How can a binder grip a helical surface where greasy side chains lie among acids that prefer to stay in water? That was the problem posed by this site on a RelE/ParE family toxin, from a type II toxin-antitoxin system of Micrococcales.

The target: MTFAWREHDEAHEELRAAVHWYEDKREGWGDSIADAVESAVDSILDPSISWGFYRGRRRTPQVYSRSVAGFPFDIIYLLIDGEVYIVAYAHERRHPGYWEHRVKG

The starting nanobody: EVQLVESGGGVVQPGGSLRLSCAASGFIFSISAMYWYRQAAGIERELIASISSDGSTDYADSVKGRFTISRDNSENTMYLQMNSLRAEDTGLYYCVKGKRLRSRNFLNPDVDHWGQGTLVTVSS

Folding the sequences together gives this model.
């Protein structure tokens, strides 16, 4: 059993742009980050794997993060109405919380 | 779990039009190459159209100029607009998810998952 899930519109475009940026740098790197992101999402959706608080902080609503193995990105997500909601694929160099306007909907 | 649900098939006269839809879930749609395949009775499945993650498209010669593939990443939906339909277009049309962000080789794409298909019949 895995969670149902969805993405914010800005998140999926953010990821698509990142994937193509890596592919432009070296053939095959876009597919590599895509694979790493899919693996990280699979871990998020696996109820046997625990979630980590975004920046280690309690919040209302609670925000979680999962690192993308091998790439400088974190997946930022929430649980809303029993469904995982991915709000960002955040590069490490972006300002913390740049995605916060996405949480409202 | 990857799900691909086709719709929009039906019976249409030669020269007519149909629009097929594929609702996708269970994977990151925006970074996947997507495909339409078709299969007529007694014939192997034919790749007819591809659309890469970046929106670039390719088509089999048999449908070029008549069919248009498109995608809406915000709705996780792929489309096939089929115009000027002919009897030889009759068949089962499959939505197909690729393993890669691009269709690197239209003749032999890396495919991952198949829909159930929607039937298109072109007859008088």
């Amino acid at each position: 059993m895995t969670f149902a899930w969805r993405e914010h519109d800005e998140a999926h475009e953010e990821l698509r742009a990142a994937v193509h940026w890596y592919e432009d740098k070296r053939e095959g790197w876009g597919d590599s980050i895509a694979d790493a992101v899919e693996s990280a999402v699979d871990s998020i959706l696996d109820p046997s794997i625990s979630w980590g608080f975004y920046r280690g902080r309690r919040r209302t609503p609670q925000v979680y993060s999962r690192s993308v193995a091998g790439f400088p990105f974190d997946i930022i997500y929430l649980l809303i109405d029993g469904e995982v909601y991915i709000v960002a694929y955040a590069h490490e160099r972006r300002h913390p919380g740049y995605w916060e306007h996405r949480v409202k909907g | 779990e990857v799900q691909l649900v086709e719709s929009g098939g039906g019976v249409v006269q030669p020269g007519g039009s149909l629009r097929l839809s594929c609702a996708a879930s269970g994977f990151i749609f925006s970074i996947s190459a997507m495909y339409w395949y078709r299969q007529a009775a007694g014939i192997e499945r034919e790749l007819i159209a591809s659309i890469s993650s970046d929106g670039s498209t390719d088509y089999a010669d048999s449908v070029k100029g008549r069919f248009t593939i498109s995608r809406d990443n915000s709705e996780n939906t792929m489309y096939l607009q089929m115009n000027s339909l002919r009897a030889e277009d009759t068949g089962l049309y499959y939505c197909v998810k690729g393993k890669r962000l691009r269709s690197r080789n239209f003749l032999n794409p890396d495919v991952d998952h198949w829909g159930q298909g929607t039937l298109v019949t072109v007859s008088s």

All structures and binding effects here were predicted by computation, and none was measured. In this ranked series of variants, each was built on the best design so far and compared with it. Every substitution was in the binder, and numbering is sequential along each chain, with no antibody scheme.

## Round 1: Ser30→Tyr

Ser30, in the binder's CDR1 loop, rested against target His12. Replacing it with tyrosine was predicted to be beneficial, and Tyr30 was carried forward. It hydrogen-bonded to target Glu7 and lay against His12, Leu15 and Arg16, suggesting that the ring covered surface that serine could not reach.

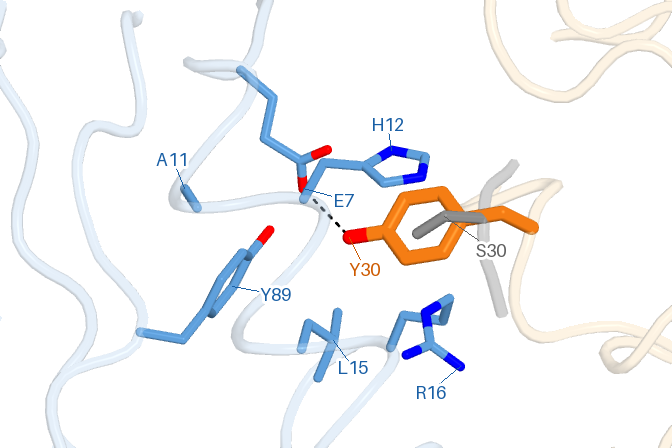
Ser30→Tyr, with the old side chain gray, the new one orange, and target residues including Glu7, His12, Leu15 and Arg16 blue. Throughout, dashed lines are the polar contacts of just the one model drawn; the text follows the consensus of the predictions, so the two can differ.

## Round 2: Ile31→Phe

Binder Ile31 nestled among target Leu15, Val19, Ala34 and Glu38. Phenylalanine there scored far below the best design so far, so isoleucine stayed. No reliable pose emerged; perhaps the rigid ring was too bulky for this mostly hydrophobic patch.

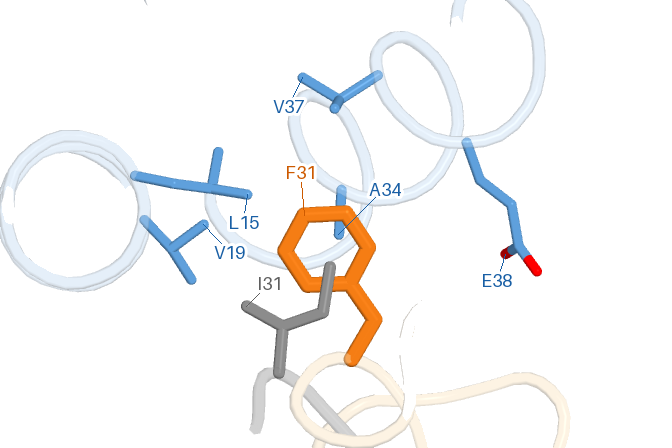
Ile31→Phe beside target Leu15, Val19, Ala34 and Glu38.

## Round 3: Tyr30→Thr, Leu101→Pro, Arg104→His

Two CDR3 residues changed along with Tyr30. Leu101 touched target Val19, Glu23 and Gly30 and made a backbone hydrogen bond to Asp31, while Arg104 formed salt bridges with target Glu23 and Glu27. The combination was computed to be highly unfavorable and was dropped. The binder could not be placed with confidence. Proline lacks a backbone NH, which may have mattered, but its effect was not isolated.

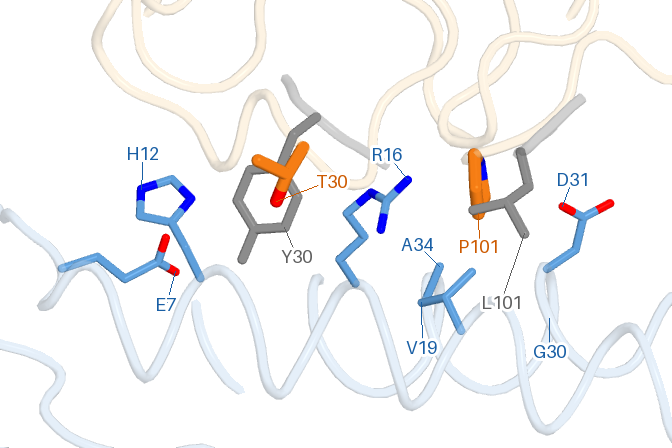
Leu101→Pro and Tyr30→Thr with target Glu7, His12, Val19 and Asp31.

## Round 4: Tyr30→His

Could another ring stand in for Tyr30, which stretched from target Glu7 to Arg16? With histidine, the modelled interaction got much weaker. The hydrogen bond to Glu7 survived, but packing against Glu7 and Arg16 disappeared, so tyrosine's value probably went beyond that bond.

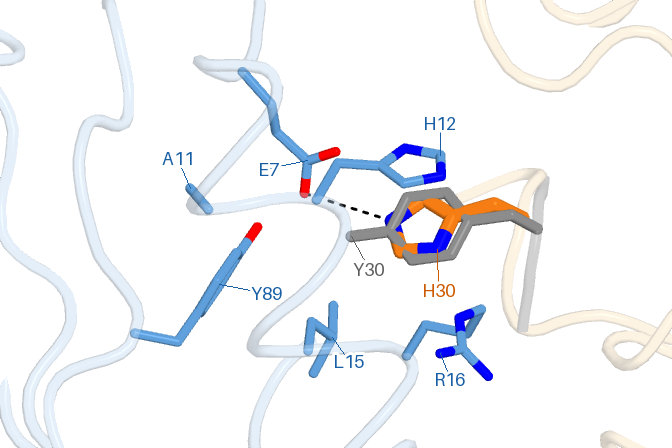
Tyr30→His near target Glu7, His12, Leu15 and Arg16.

## Round 5: Tyr30→Asn

Here a small amide replaced the ring lying against target His12, Leu15 and Arg16. This was predicted to be strongly deleterious, and tyrosine remained. There was no dependable structure, but asparagine plausibly lacked the reach and surface of tyrosine.

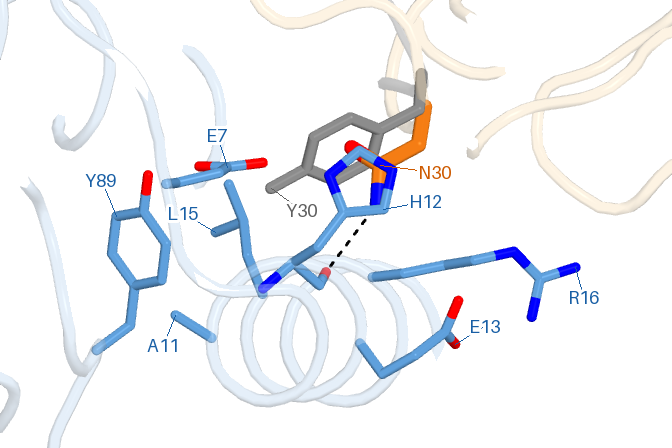
Tyr30→Asn near target Glu7, His12, Leu15 and Arg16.

## Round 6: Ser103→Val

Ser103, in CDR3, had no lasting contact with the target. The valine variant scored far above the best design so far and took its place. Valine made no lasting contact either, although binder Leu101 now touched target His20. The contacts hardly explained so large a gain; the branched side chain may have steadied the loop.

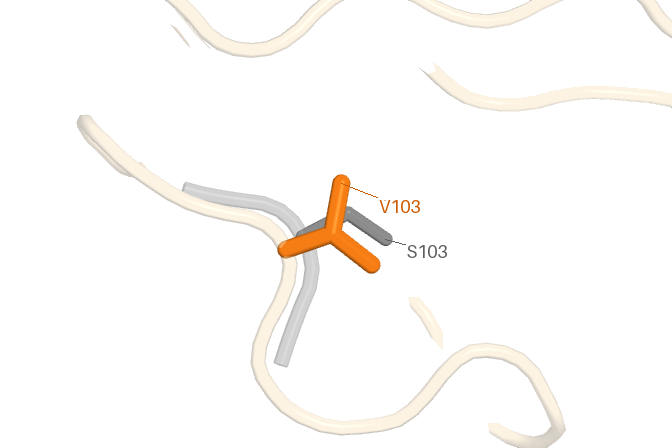
Ser103→Val, with no target residue near enough to draw.

## Round 7: Arg102→Tyr

Binder Arg102 hydrogen-bonded to target His20, leaned on Glu23 and formed a salt bridge with Asp24. Tyrosine made the modelled interaction much weaker and was set aside. It still bonded to His20 and touched Glu23, which pointed to the lost charge pair as the likely cost.

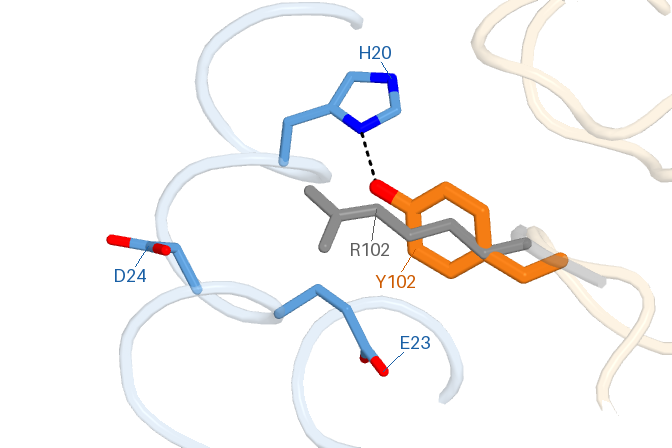
Arg102→Tyr facing target His20, Glu23 and Asp24.

## Round 8: Arg102→Glu

Glutamate reversed the charge of the arginine paired with target Asp24. The reversal was computed to be very unfavorable, so Arg102 stayed. Only the hydrogen bond to target His20 remained. As with tyrosine, the salt bridge was gone, and the nearby acids probably added repulsion.

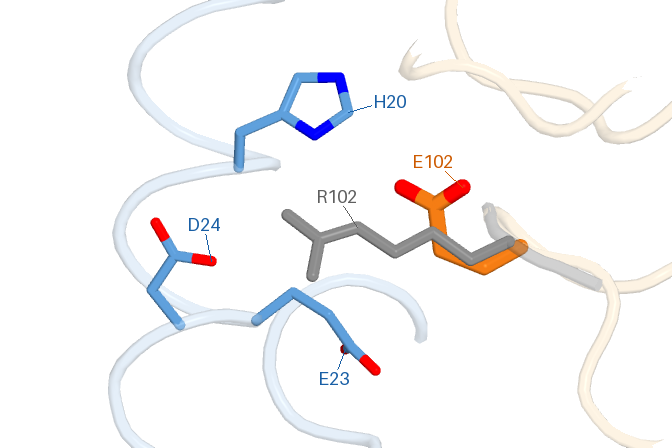
Arg102→Glu facing target His20, Glu23 and Asp24.

## Round 9: Asp54→Tyr

Asp54, in CDR2, only grazed target Arg16 and His20. Tyrosine here was predicted to be strongly deleterious. It gained packing against target His20 and Glu23 and a hydrogen bond to Asp24, but binder Leu101 and Arg102 both lost hold of His20. The ring seemed to make its contacts at CDR3's expense.

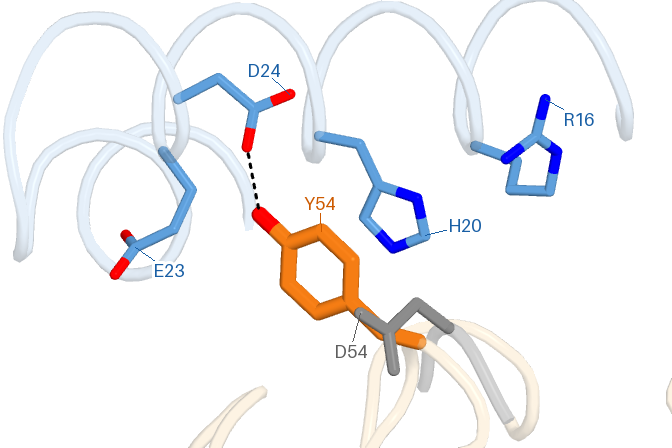
Asp54→Tyr with target Arg16, His20, Glu23 and Asp24.

## Round 10: Asp54→Trp

The same aspartate, at the fringe of target Arg16 and His20, became tryptophan. This variant scored far below the best design so far, leaving Asp54 in place. The indole settled on His20, and binder Leu101 and Arg102 again lost that contact, consistent with crowding by a large ring.

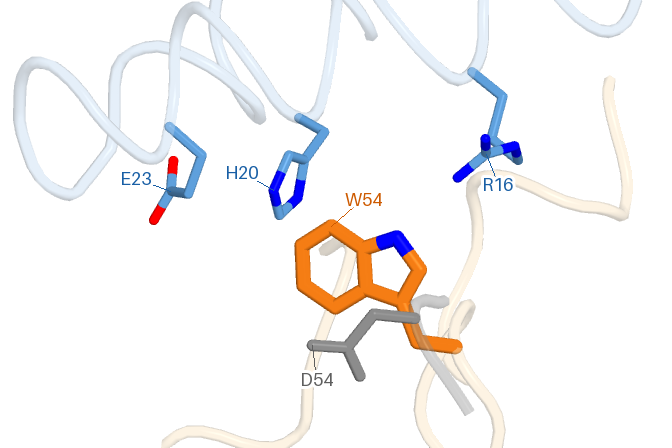
Asp54→Trp with target Arg16, His20 and Glu23.

## Round 11: Arg100→Gly, Leu101→Arg, Val111→Pro

Within CDR3, Arg100 paired with target Asp31, Leu101 lay against target Val19, His20, Glu23 and Gly30, and Val111 had no regular target partner. Changing all three was computed to be highly unfavorable, and the variant was discarded. No convincing pose was found. A lost salt bridge or an altered loop shape could have contributed, but the effects could not be separated.

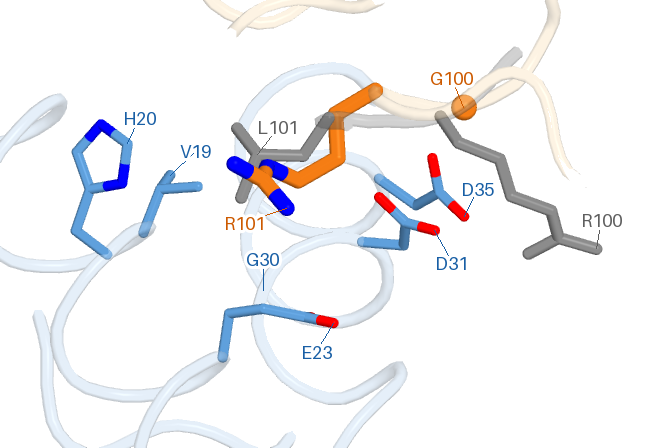
Leu101→Arg and Arg100→Gly near target Val19, His20, Asp31 and Asp35.

## Round 12: Tyr30→Leu, Leu101→Lys, Arg104→Tyr

Tyr30 bonded to target Glu7, Leu101 covered target Val19, and Arg104 paired with target Glu27 and Asp31. With all three replaced, the modelled interaction became far weaker. The pose was uncertain, though removing both the hydroxyl at position 30 and the charge at 104 was a plausible cause.

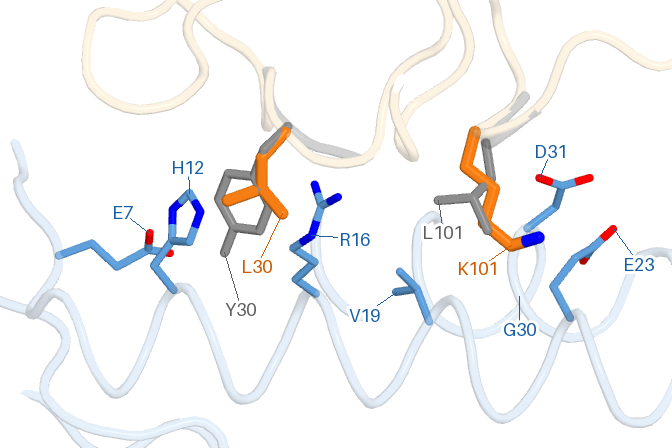
Leu101→Lys and Tyr30→Leu, laid onto the earlier design's pose, with target Glu7, His12, Val19 and Asp31.

## Round 13: Tyr30→Gly, Ser53→Arg, Leu101→Ser

Ser53, in CDR2, hydrogen-bonded to target His20 and, through its backbone, to Arg16. Tyr30 and Leu101 rested along the same target helix. Together the substitutions were predicted to be severely deleterious. They yielded no trustworthy complex, perhaps because shrinking two large side chains removed too much packing.

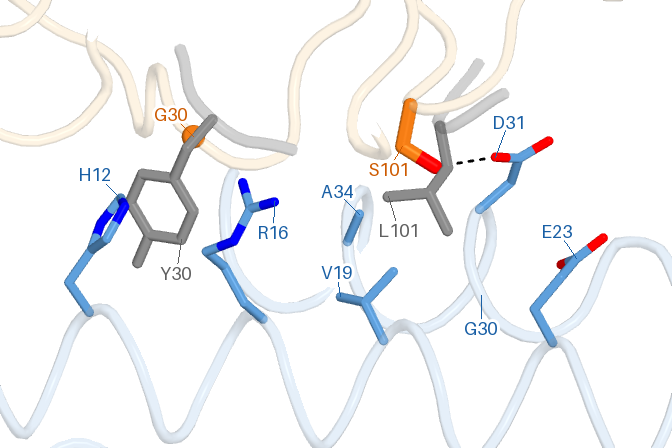
Leu101→Ser and Tyr30→Gly with target His12, Arg16, Val19 and Asp31.

## Round 14: Tyr30→Glu, Leu101→Thr, Arg104→Asn

These binder positions met target Glu7, Val19 and Glu27, respectively, among other partners. The variant scored far below the best design so far. Glu30 bonded to target His12 but brought its negative charge near Glu7, Thr101 still touched target Val19 and Asp31, and Asn104 kept no steady contact. Repulsion and lost salt bridges probably shared the blame.

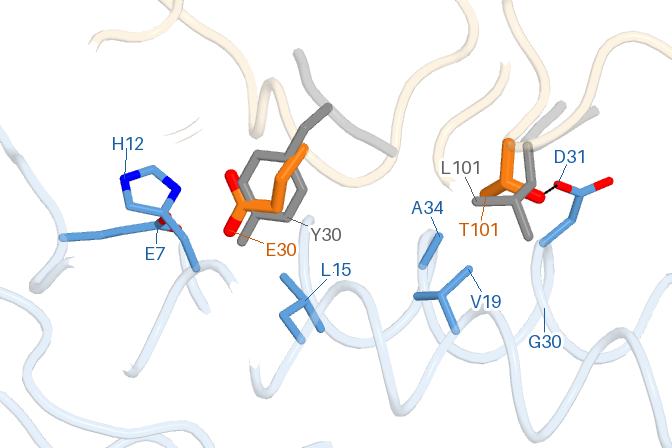
Tyr30→Glu and Leu101→Thr beside target Glu7, His12, Val19 and Asp31.

## Round 15: Ile28→Trp, Tyr30→His, Arg104→Tyr

Ile28, in CDR1, sat against target Trp5, Leu15 and Glu38, bonding to the last through its backbone. It changed alongside Tyr30 and Arg104, partners of target Glu7 and Glu27. The set was computed to be very unfavorable, with no clear binding geometry. His30 had already fared badly alone, so little could be inferred about tryptophan.

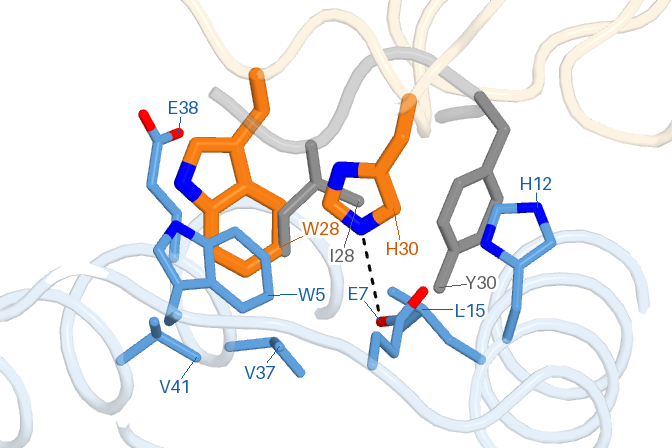
Ile28→Trp and Tyr30→His with target Trp5, Glu7, Leu15 and Glu38.

## Round 16: Ile28→Phe, Ile31→Phe, Arg102→Gln

Both binder isoleucines touched target Leu15, and Arg102 paired with target Asp24. The modelled interaction got much weaker, and the best design so far stood. The pose was unresolved, but Phe31 and the loss of charge at 102 echoed earlier setbacks, and either might have sufficed.

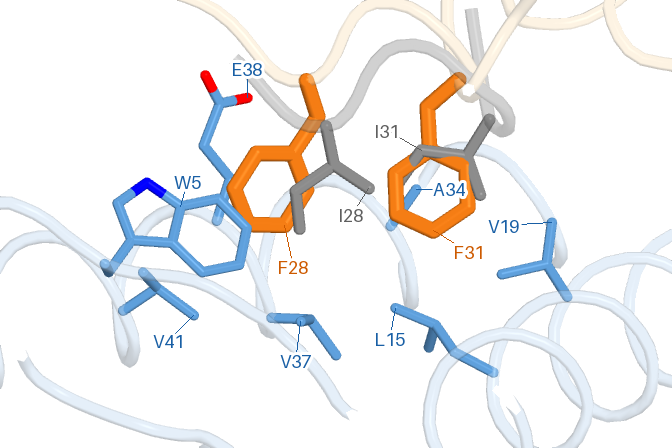
Ile28→Phe and Ile31→Phe among target Trp5, Leu15, Val19 and Glu38.

## Round 17: Ser53→Phe, Leu101→Arg, Asn105→Ser

Ser53 hydrogen-bonded to target Arg16 and His20, Leu101 lay across target Val19 and its neighbors, and Asn105, in CDR3, made no persistent target contact. The trio was predicted to be beneficial and was kept.

Phe53 traded the hydrogen bonds for packing against target Val19 and His20. Arg101 retained the contact with target Val19 and the backbone bond to Asp31, touched Ala34, and formed salt bridges with Asp35 and Glu38. Its hydrocarbon stem plausibly stood in for leucine while its tip reached the acids. Still, no substitution could take sole credit, and Arg101 had also appeared in the unfavorable combination of round 11.

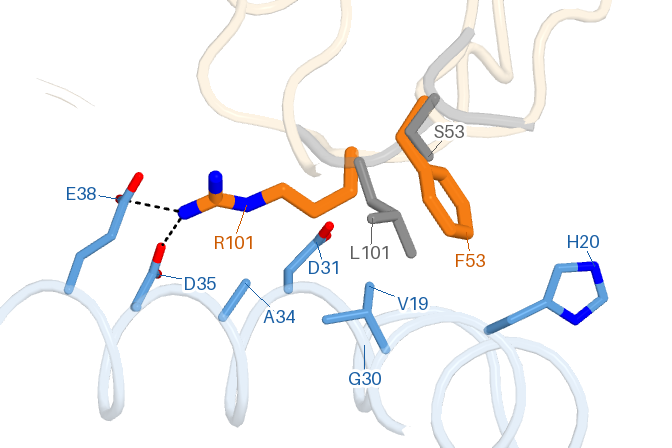
Leu101→Arg and Ser53→Phe with target Val19, His20, Asp31, Asp35 and Glu38.

## The resulting design and its lessons

The best design overall came from round 17 and scored far above the start, with a confidently predicted interface. It carried Ser30→Tyr, Ser53→Phe, Leu101→Arg, Ser103→Val and Asn105→Ser.

Its sequence: EVQLVESGGGVVQPGGSLRLSCAASGFIFYISAMYWYRQAAGIERELIASISFDGSTDYADSVKGRFTISRDNSENTMYLQMNSLRAEDTGLYYCVKGKRRRVRSFLNPDVDHWGQGTLVTVSS

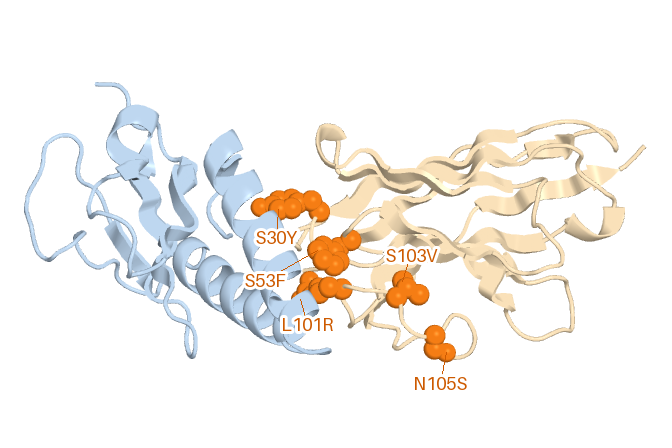
The whole final complex, with the target pale blue, the binder pale orange and the side chains that differ from the start as orange spheres.

What did this target want? In CDR1, the predictions favored aliphatic Ile28 and Ile31 on the patch formed by target Trp5, Leu15, Val19 and Ala34, with Tyr30 both covering the helix and bonding to target Glu7. In CDR3, they favored arginines at 100, 101, 102 and 104, facing target Glu23, Asp24, Glu27, Asp31, Asp35 and Glu38, although only position 102 was tested alone. Binder Phe53 and Arg101 were favored as part of a combination, and Val103 was favored despite making no steady contact.

The predictions argued against smaller side chains at binder position 30, phenylalanine at 31, large rings at 54 and loss of the positive charge at 102. Overall, they favored a binder that covered the greasy patch without crowding its own loops and met the surrounding acids with long, positively charged side chains.